# Mutating a nanobody against the toxin CcdB

The target is CcdB from Alteromonadaceae, a member of a bacterial toxin family known for poisoning DNA gyrase. The binder is a nanobody, and both chains are numbered sequentially, with no antibody numbering scheme.

Target sequence: MNQFDVYINPIAKGRVLYPYVCCLQSELLYGLSTRVVCFVTGDATVAFDKVSVPISINDTEFHLCMNVMATIESNRLSDLVCNVIDSRDGIVNAYDALLMGI

Starting nanobody: QVQLVETGGGLVQPGGSLRLSCTASGFTVNDDLMNWVRQAPGKGLEWLSRIMPYGDNTKYADSVKGRFTISRDNAKNTLYLQMNSLQPDDTAVYFCARVNLRPIVSADEVFSWGQGTQVTVSS

Computed backbone of the complex, before any changes:
């Protein structure tokens, strides 16, 4: 389990709206039983500008929504899809926009 | 406690209309991303429509665009789905669904669903 790993959303009913989650939590916090995640949608119109990041999952565009952020037990994150480390700068910028308003 | 209750389903003739209601308690429908979703017999969930918080910015799935209208009444804390020109393949259980946009919560608190209301389109 690595930072920016993308999993199938373990909340089955939520998959129709947000098929994936992305782990945001730093590996420095691996001792915790929970992870901070954000939800990933295929619907660009619910992705708020500046706080959402376009990412690619299996050659299809999705939107990582920094404003839809939650904690989840790490043992529920089992269906690994990909890792979006290549989008790190965009993710950091969206996180800064969410918290700092830049 | 968060609760969503759908009403207004029933049996309707092809070409008919129904208005579904979803009354919310434990949160304010104007503050969250509100959605309608359906599940036809033996099928998976199909997203139909959503309305953004604090406004009337709406979106519809292609399968229902032009026939269905999502709206809300903030005074009654109620979400609506007006369904027109209903056809047999609109037969499904219809759910309202909430995405909680509050600051970081447990993932189990992000999504809230009602028990659903049955809509049957048959002659």
């Amino acid at each position: 389990m690595n930072q920016f790993d993308v999993y199938i959303n373990p909340i089955a009913k939520g998959r129709v709206l947000y098929p994936y989650v992305c782990c945001l939590q730093s590996e420095l916090l691996y001792g915790l039983s929970t992870r901070v995640v954000c939800f990933v949608t295929g619907d660009a119109t619910v992705a708020f500008d500046k706080v959402s990041v376009p990412i690619s999952i299996n050659d299809t565009e999705f939107h990582l929504c920094m404003n839809v952020m939650a904690t989840i037990e790490s043992n529920r994150l089992s269906d690994l899809v990909c890792n979006v480390i290549d989008s790190r700068d965009g993710i950091v910028n969206a996180y800064d926009a969410l918290l700092m308003g830049i | 406690q968060v609760q969503l209750v759908e009403t207004g389903g029933g049996l309707v003739q092809p070409g008919g209309s129904l208005r579904l209601s979803c009354t919310a308690s434990g949160f304010t429908v104007n503050d969250d991303l509100m959605n309608w979703v359906r599940q036809a017999p033996g099928k998976g969930l199909e997203w139909l429509s959503r309305i953004m918080p604090y406004g009337d910015n709406t979106k519809y799935a292609d399968s229902v665009k032009g026939r269905f209208t999502i709206s809300r009444d903030n005074a009654k804390n109620t979400l609506y789905l007006q369904m027109n020109s209903l056809q047999p393949d609109d037969t499904a259980v219809y759910f309202c669904a909430r995405v909680n946009l509050r600051p970081i919560v447990s993932a189990d608190e992000v999504f809230s669903w009602g028990q659903g209301t049955q809509v049957t389109v048959s002659s």

The site on CcdB combines strand residues (Val36, Phe39 and Met69 to Ile72), a loop and helix running from Asn9 to Tyr18, the nearby Arg76, and a stretch from Asp43 to Phe48. The starting nanobody lays CDR3 along the strand at target Thr71, sets its framework against target Lys13, Val16 and Leu17, and meets the stretch around target Val46 mainly with CDR2.

All structures and outcomes here are computed predictions, plausible but untested by experiment. Each step mutates the baseline, meaning the best nanobody so far, and is compared with it.

## CDR3 along the target strand

The first step pairs Val105Lys with Ala107Asp in CDR3, and the variant is predicted to bind far worse. In the baseline, both positions make backbone hydrogen bonds with target Thr71, and Ala107 rests against target Ile72. The variant cannot be placed reliably, so its contacts are unknown. Bringing charge onto a largely nonpolar surface is a plausible cost, though neither mutation can be singled out.

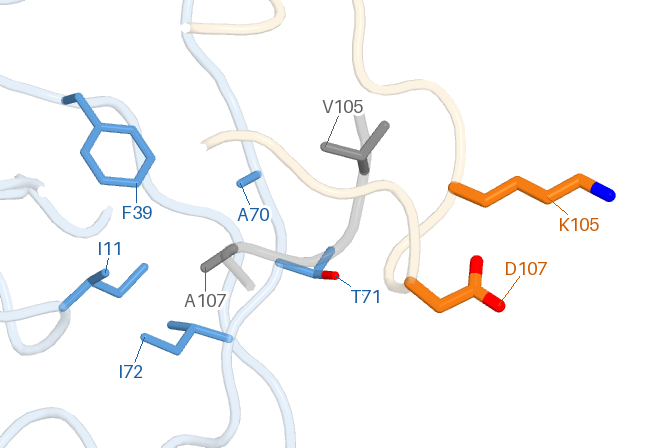
Ala107Asp and Val105Lys laid onto the earlier pose near target Phe39, Thr71 and Ile72, with old side chains gray, new ones orange and target residues blue. The close-ups each come from a single predicted structure, whose polar contacts are dashed; the discussion ignores those that don't recur across predictions.

Next come Pro103Leu and Ala107Ile, together a predicted gain. Ile107 keeps the backbone bond to target Thr71 and the contact with Ile72, and also reaches target Pro10, Ile11, Phe39 and Ala70, which form a hydrophobic pocket around it. Leu103 touches target Leu98, whereas the proline had no consistent partner. The added nonpolar packing appears to outweigh the loss of a hydrogen bond to target Thr45 and of contacts with target Val46. Both mutations enter the baseline.

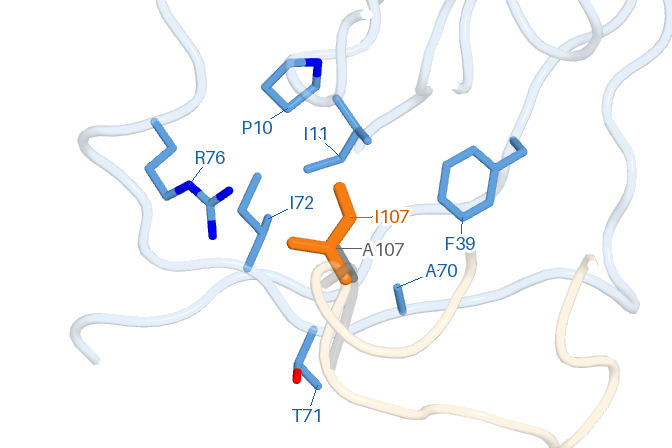
Ala107Ile among target Pro10, Ile11, Phe39, Ala70 and Ile72.

## CDR2 at target Thr45 and Val46

Arg50Pro, in CDR2, leaves predicted binding about the same. The arginine's hydrogen bond to the backbone of target Thr45 gives way to proline packing against target Val46, which the nanobody's Leu33 and Met52 also touch again. This looks like an even trade of polar for nonpolar contact, and the baseline keeps Arg50.

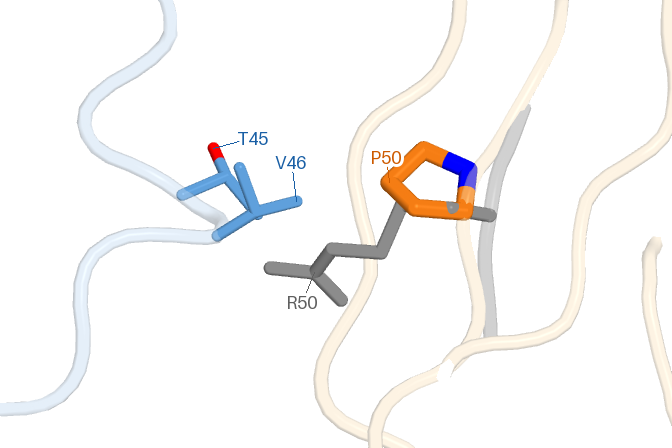
Arg50Pro beside target Thr45 and Val46.

## The pocket around target Phe39

Ile107Leu brings a large predicted loss. Leucine keeps the bond to target Thr71 and all the pocket contacts except target Ala70, a small difference for so large an effect. Moving the branch from the beta to the gamma carbon may spoil the fit, or weaken the preference for an extended backbone. Ile107 stays.

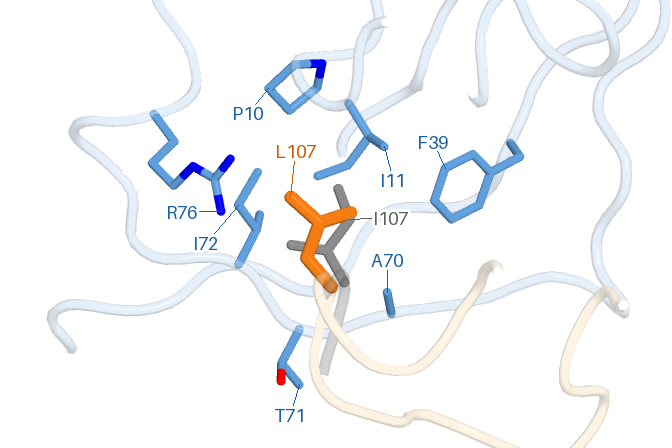
Ile107Leu with target Phe39, Ala70, Thr71 and Ile72.

Combining Ile107Ala with Val110Ile is computed to be unfavorable. Ile110, further along CDR3, adds target Val68 and Ala70 to the valine's contact with Phe39. Ala107, however, retains only target Ile11 and Ile72 and loses its backbone bond, while the nanobody's Ile104 leaves target Met69. Extra bulk at 110 apparently cannot make up for an emptier pocket, and the pair is dropped.

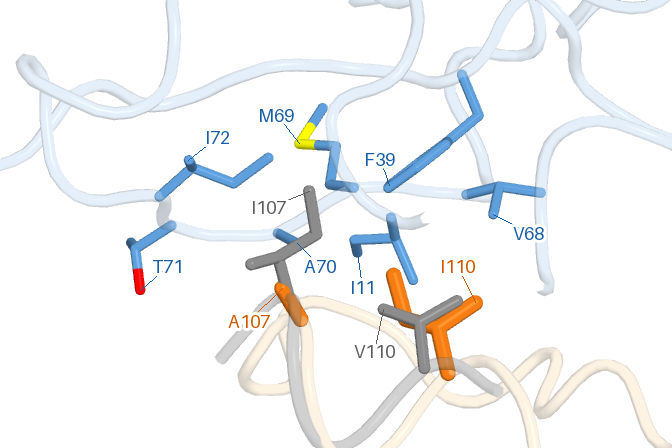
Ile107Ala and Val110Ile with target Ile11, Phe39, Val68, Ala70 and Ile72.

With Asn35Phe in CDR1 and Ile107Pro, the nanobody is predicted to bind worse. Phe35 settles against target Leu17, which the asparagine only grazes in this baseline. Pro107 touches just target Ile11 and Ile72 and loses the bond to Thr71, as might be expected of a residue with no amide hydrogen. The salt bridge from the nanobody's Asp108 to target Arg76 also goes. Proline is the likelier culprit, but it is not tested alone, and neither mutation is kept.

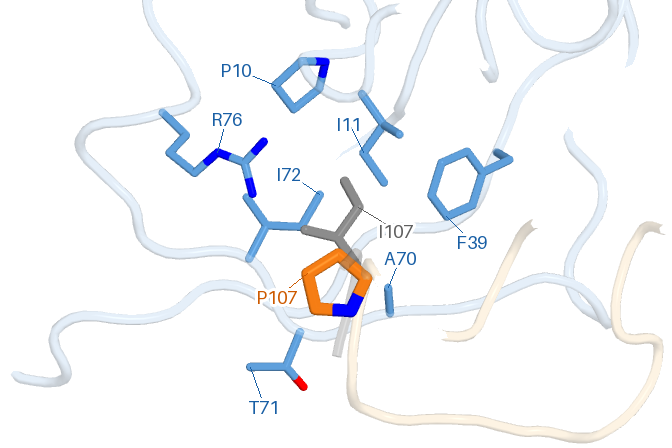
Ile107Pro with target Ile11, Thr71, Ile72 and Arg76.

## CDR3 from target Met69 to Arg76

The step to Ile104Leu is computed to be favorable. Isoleucine at this CDR3 position contacts only target Met69. Leucine keeps that contact, reaches target Val36 and forms a backbone hydrogen bond with Met69. Its shape seems to let the main chain draw closer and extend its pairing with the target strand. Leu104 is carried forward.

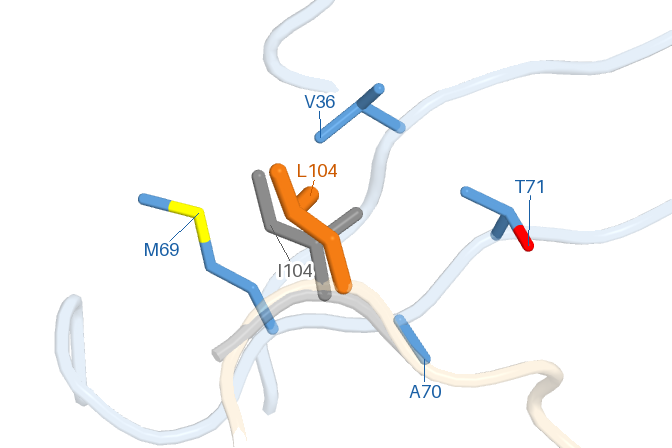
Ile104Leu next to target Val36 and Met69.

Asp108Glu is predicted to bind far worse. Either acid forms a salt bridge with target Arg76, so the contacts do not explain the result. The extra methylene may cost more to hold in place, or aspartate may better support the local turn of CDR3. The baseline retains Asp108.

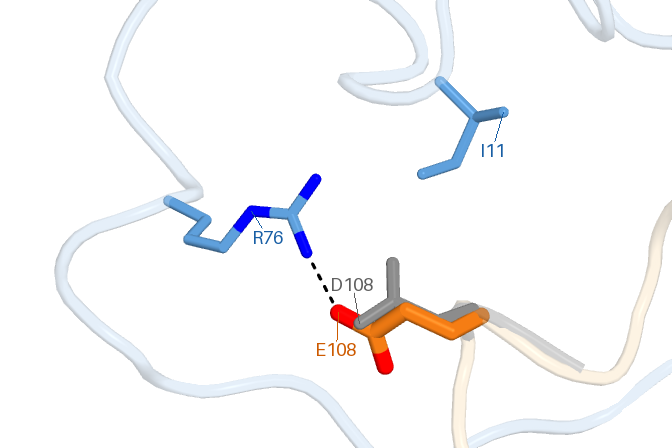
Asp108Glu with target Ile11 and Arg76.

Ile107Leu returns, now alongside Leu104, and again gives a large predicted loss. This time the leucine misses target Pro10 as well as Ala70, and the nanobody's Leu104 loses its contact with target Val36 and its backbone bond to Met69. The same outcome on two baselines suggests that the pocket reads shape as well as hydrophobicity. Isoleucine remains.

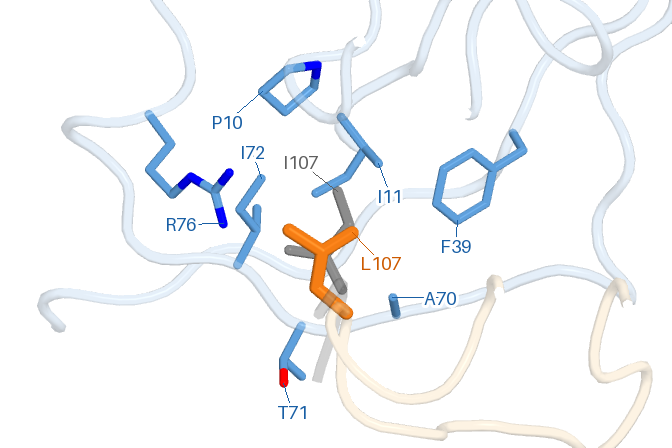
Ile107Leu amid target Pro10, Ile11, Phe39, Ala70 and Ile72.

## The CDR2 edge of the site

Putting in Arg50Trp is computed to be unfavorable. The indole lies against target Thr45 and Val46 in place of the hydrogen bond to the Thr45 backbone, and the nanobody's Asn35 loses its packing with target Leu17. Proline gives up the same hydrogen bond at no evident cost, so the bulk of tryptophan is the more plausible problem. Arg50 stays.

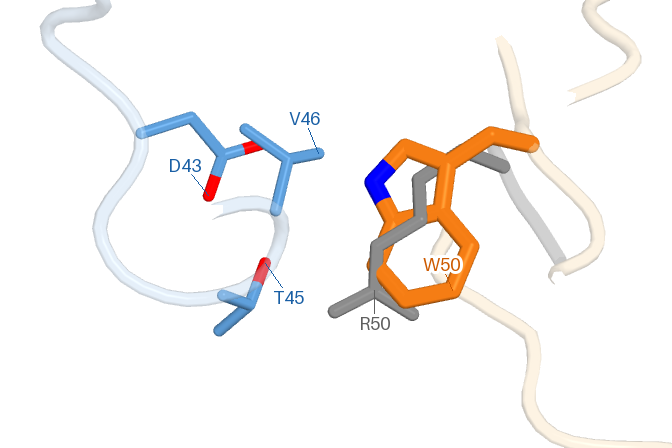
Arg50Trp near target Asp43, Thr45 and Val46.

## The pocket and its charged rim

Arg102Ser with Ile107Val makes no appreciable difference to predicted binding. Residue 102 of CDR3 only brushes target Met69 in either form. Val107 holds target Ile11, Ile72 and the bond to Thr71, but gives up Pro10, Phe39 and Ala70, and the nanobody's Leu104 loses its backbone bond. Valine touches less of the pocket than leucine yet seems better tolerated, which points to beta branching, although the serine could be masking a cost. The baseline is unchanged.

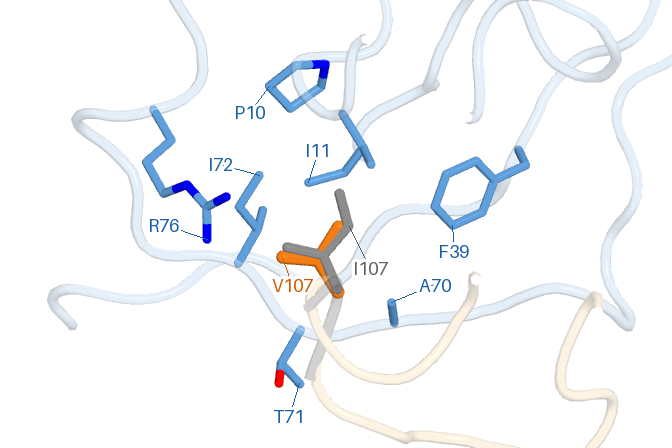
Ile107Val with target Ile11, Phe39, Thr71 and Ile72.

For Ile107Phe, the outcome is a predicted loss. The ring keeps all of isoleucine's partners and adds target Val21, Val37 and Arg76. Meanwhile the nanobody's Leu104 and Val105 lose their backbone bonds to target Met69 and Thr71, and Leu104 leaves target Val36. An oversized side chain probably levers the neighboring backbone off the strand, and the mutation is not kept.

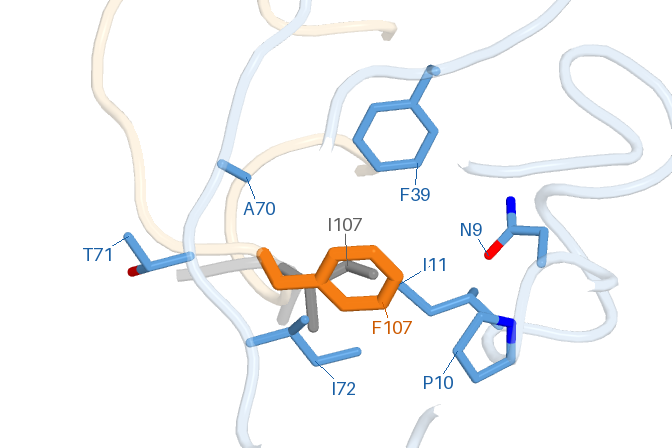
Ile107Phe among target Pro10, Ile11, Phe39, Ala70 and Ile72.

Asp108Gly is computed to be strongly unfavorable. Glycine makes no lasting contact with CcdB, so the salt bridge to target Arg76 disappears, and the backbone bond of the nanobody's Leu104 goes too. Glycine may also loosen the loop. Read alongside the glutamate result, this suggests that the position needs both the charge and the short reach of aspartate, which is retained.

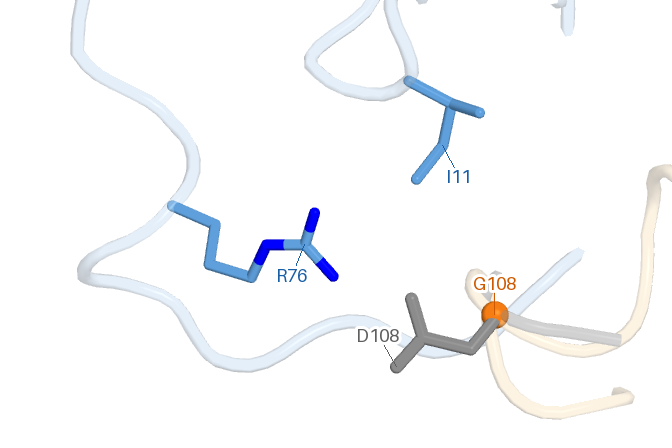
Asp108Gly with target Ile11 and Arg76.

## CDR3 opposite target Thr71

Ser106Pro yields a predicted gain. Serine and proline both merely skim target Ala70 and Thr71, so no new contact accounts for it. Proline restricts the backbone and may hold CDR3 near its bound shape, between the two residues that bond to target Thr71. Pro106 joins the baseline.

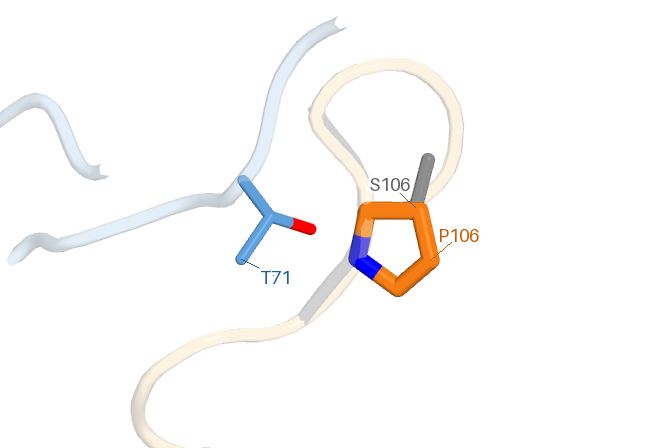
Ser106Pro beside target Thr71.

The variant carrying Gly55Ser in CDR2 and Val105Ile in CDR3 is predicted to bind better. Residue 55 has no stable contact before or after, and Ile105 makes the same backbone bond to target Thr71 as valine. The only new contact lies elsewhere, between the nanobody's Lys59 and target Ala44. The cause is unclear and neither mutation can take the credit alone. Both are carried forward.

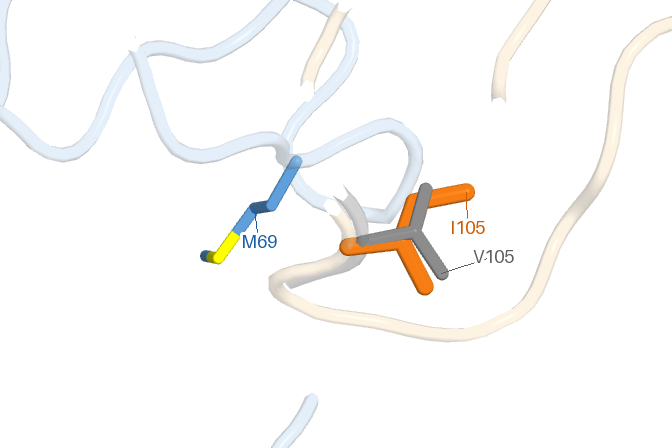
Val105Ile near target Met69.

Pro106Leu results in a predicted loss. Leucine has the same glancing contact with target Ala70 and Thr71 as proline. With both serine and leucine falling short, proline's advantage more likely comes from backbone restraint than from hydrophobicity, and Pro106 stays.

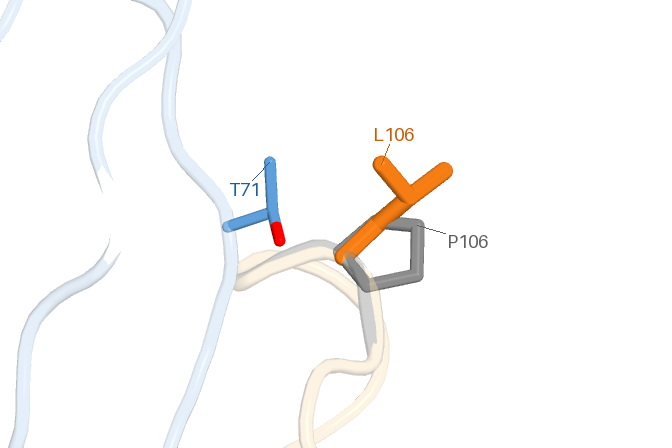
Pro106Leu beside target Thr71.

## CDR3 side chains over target Phe39

Made on its own, Ile107Ala is predicted to bind worse. Alanine preserves the bond to target Thr71 and the contacts with Ile11 and Ile72, but cannot reach Pro10, Phe39 or Ala70. Further off, the nanobody's Leu33 and Arg50 leave target Ala47, and its Lys59 loses a hydrogen bond to the backbone of target Val46. This reversion shows that isoleucine itself contributes to the predicted binding, presumably through both packing and backbone preference. It is retained.

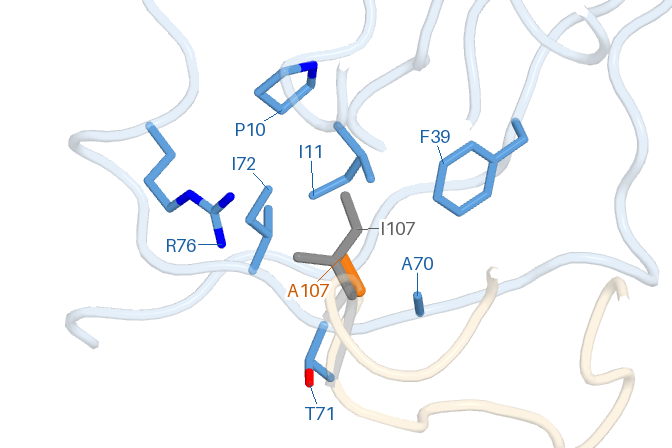
Ile107Ala with target Pro10, Ile11, Phe39, Ala70 and Ile72.

Pairing Ile107Ala with Val110Ala produces a large predicted loss. Ala107 sheds the same pocket contacts as before, while Ala110 still touches target Phe39. Elsewhere, contacts are gained at target Lys13 and Thr45 and lost at Ala44, Val46 and Ala47. Since Ile107Ala alone costs less on this same baseline, the extra penalty points to Val110Ala, probably because two small side chains cover target Phe39 poorly. Neither mutation is kept.

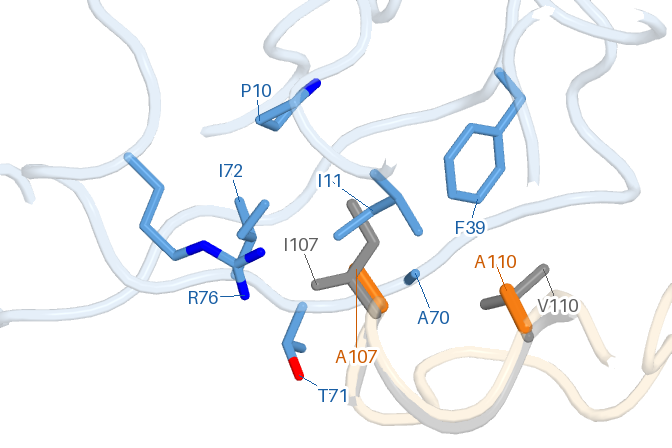
Ile107Ala and Val110Ala with target Ile11, Phe39, Ala70 and Ile72.

## The interface as a whole

The best design carries Gly55Ser, Pro103Leu, Ile104Leu, Val105Ile, Ser106Pro and Ala107Ile. It is predicted to bind far better than the starting nanobody, and its interface is modelled with confidence.

Final nanobody: QVQLVETGGGLVQPGGSLRLSCTASGFTVNDDLMNWVRQAPGKGLEWLSRIMPYSDNTKYADSVKGRFTISRDNAKNTLYLQMNSLQPDDTAVYFCARVNLRLLIPIDEVFSWGQGTQVTVSS

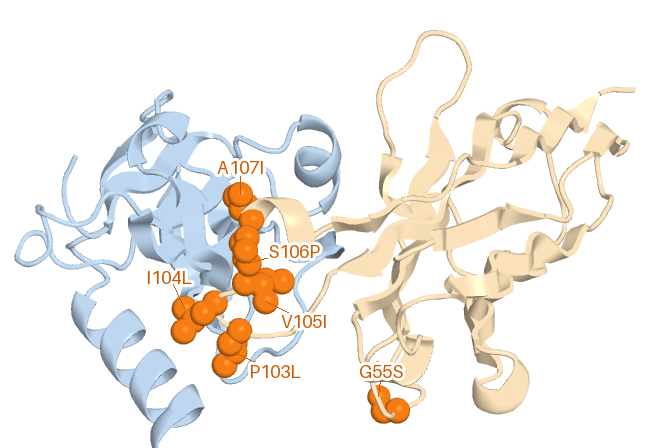
The whole final complex, with CcdB pale blue, the nanobody pale orange and the side chains that differ from the start as orange spheres.

Several unmutated nanobody residues support this interface. Phe111 sits among target Ile11, Gly14, Leu17, Tyr18 and Phe39, while framework Val37, Leu45, Trp47 and Trp113 cover the helix bearing target Val16. Met52, Pro53 and Leu101 gather around target Phe48. Of the mutated residues, Leu103 now lies against target Asn67, but its separate contribution is unknown, as are those of Ser55 and Ile105.

Above all, the predictions favor a CDR3 that pairs its backbone with target Met69 and Thr71 and covers the adjoining surface with well-fitted nonpolar side chains. On the nanobody, that means leucine at 104, an uncharged beta-branched residue at 105 and proline at 106. Position 107 does best with isoleucine, with valine a possible substitute. Aspartate is favored at 108, facing target Arg76, and 110 appears to need more bulk than alanine.

The predictions disfavor leucine, phenylalanine, alanine and probably proline at 107, charges introduced together at 105 and 107, glutamate or glycine at 108, and tryptophan at 50. Additional contacts alone are a poor guide on this surface, where the favored side chains are those that fill the space while leaving the backbone paired with the target strand.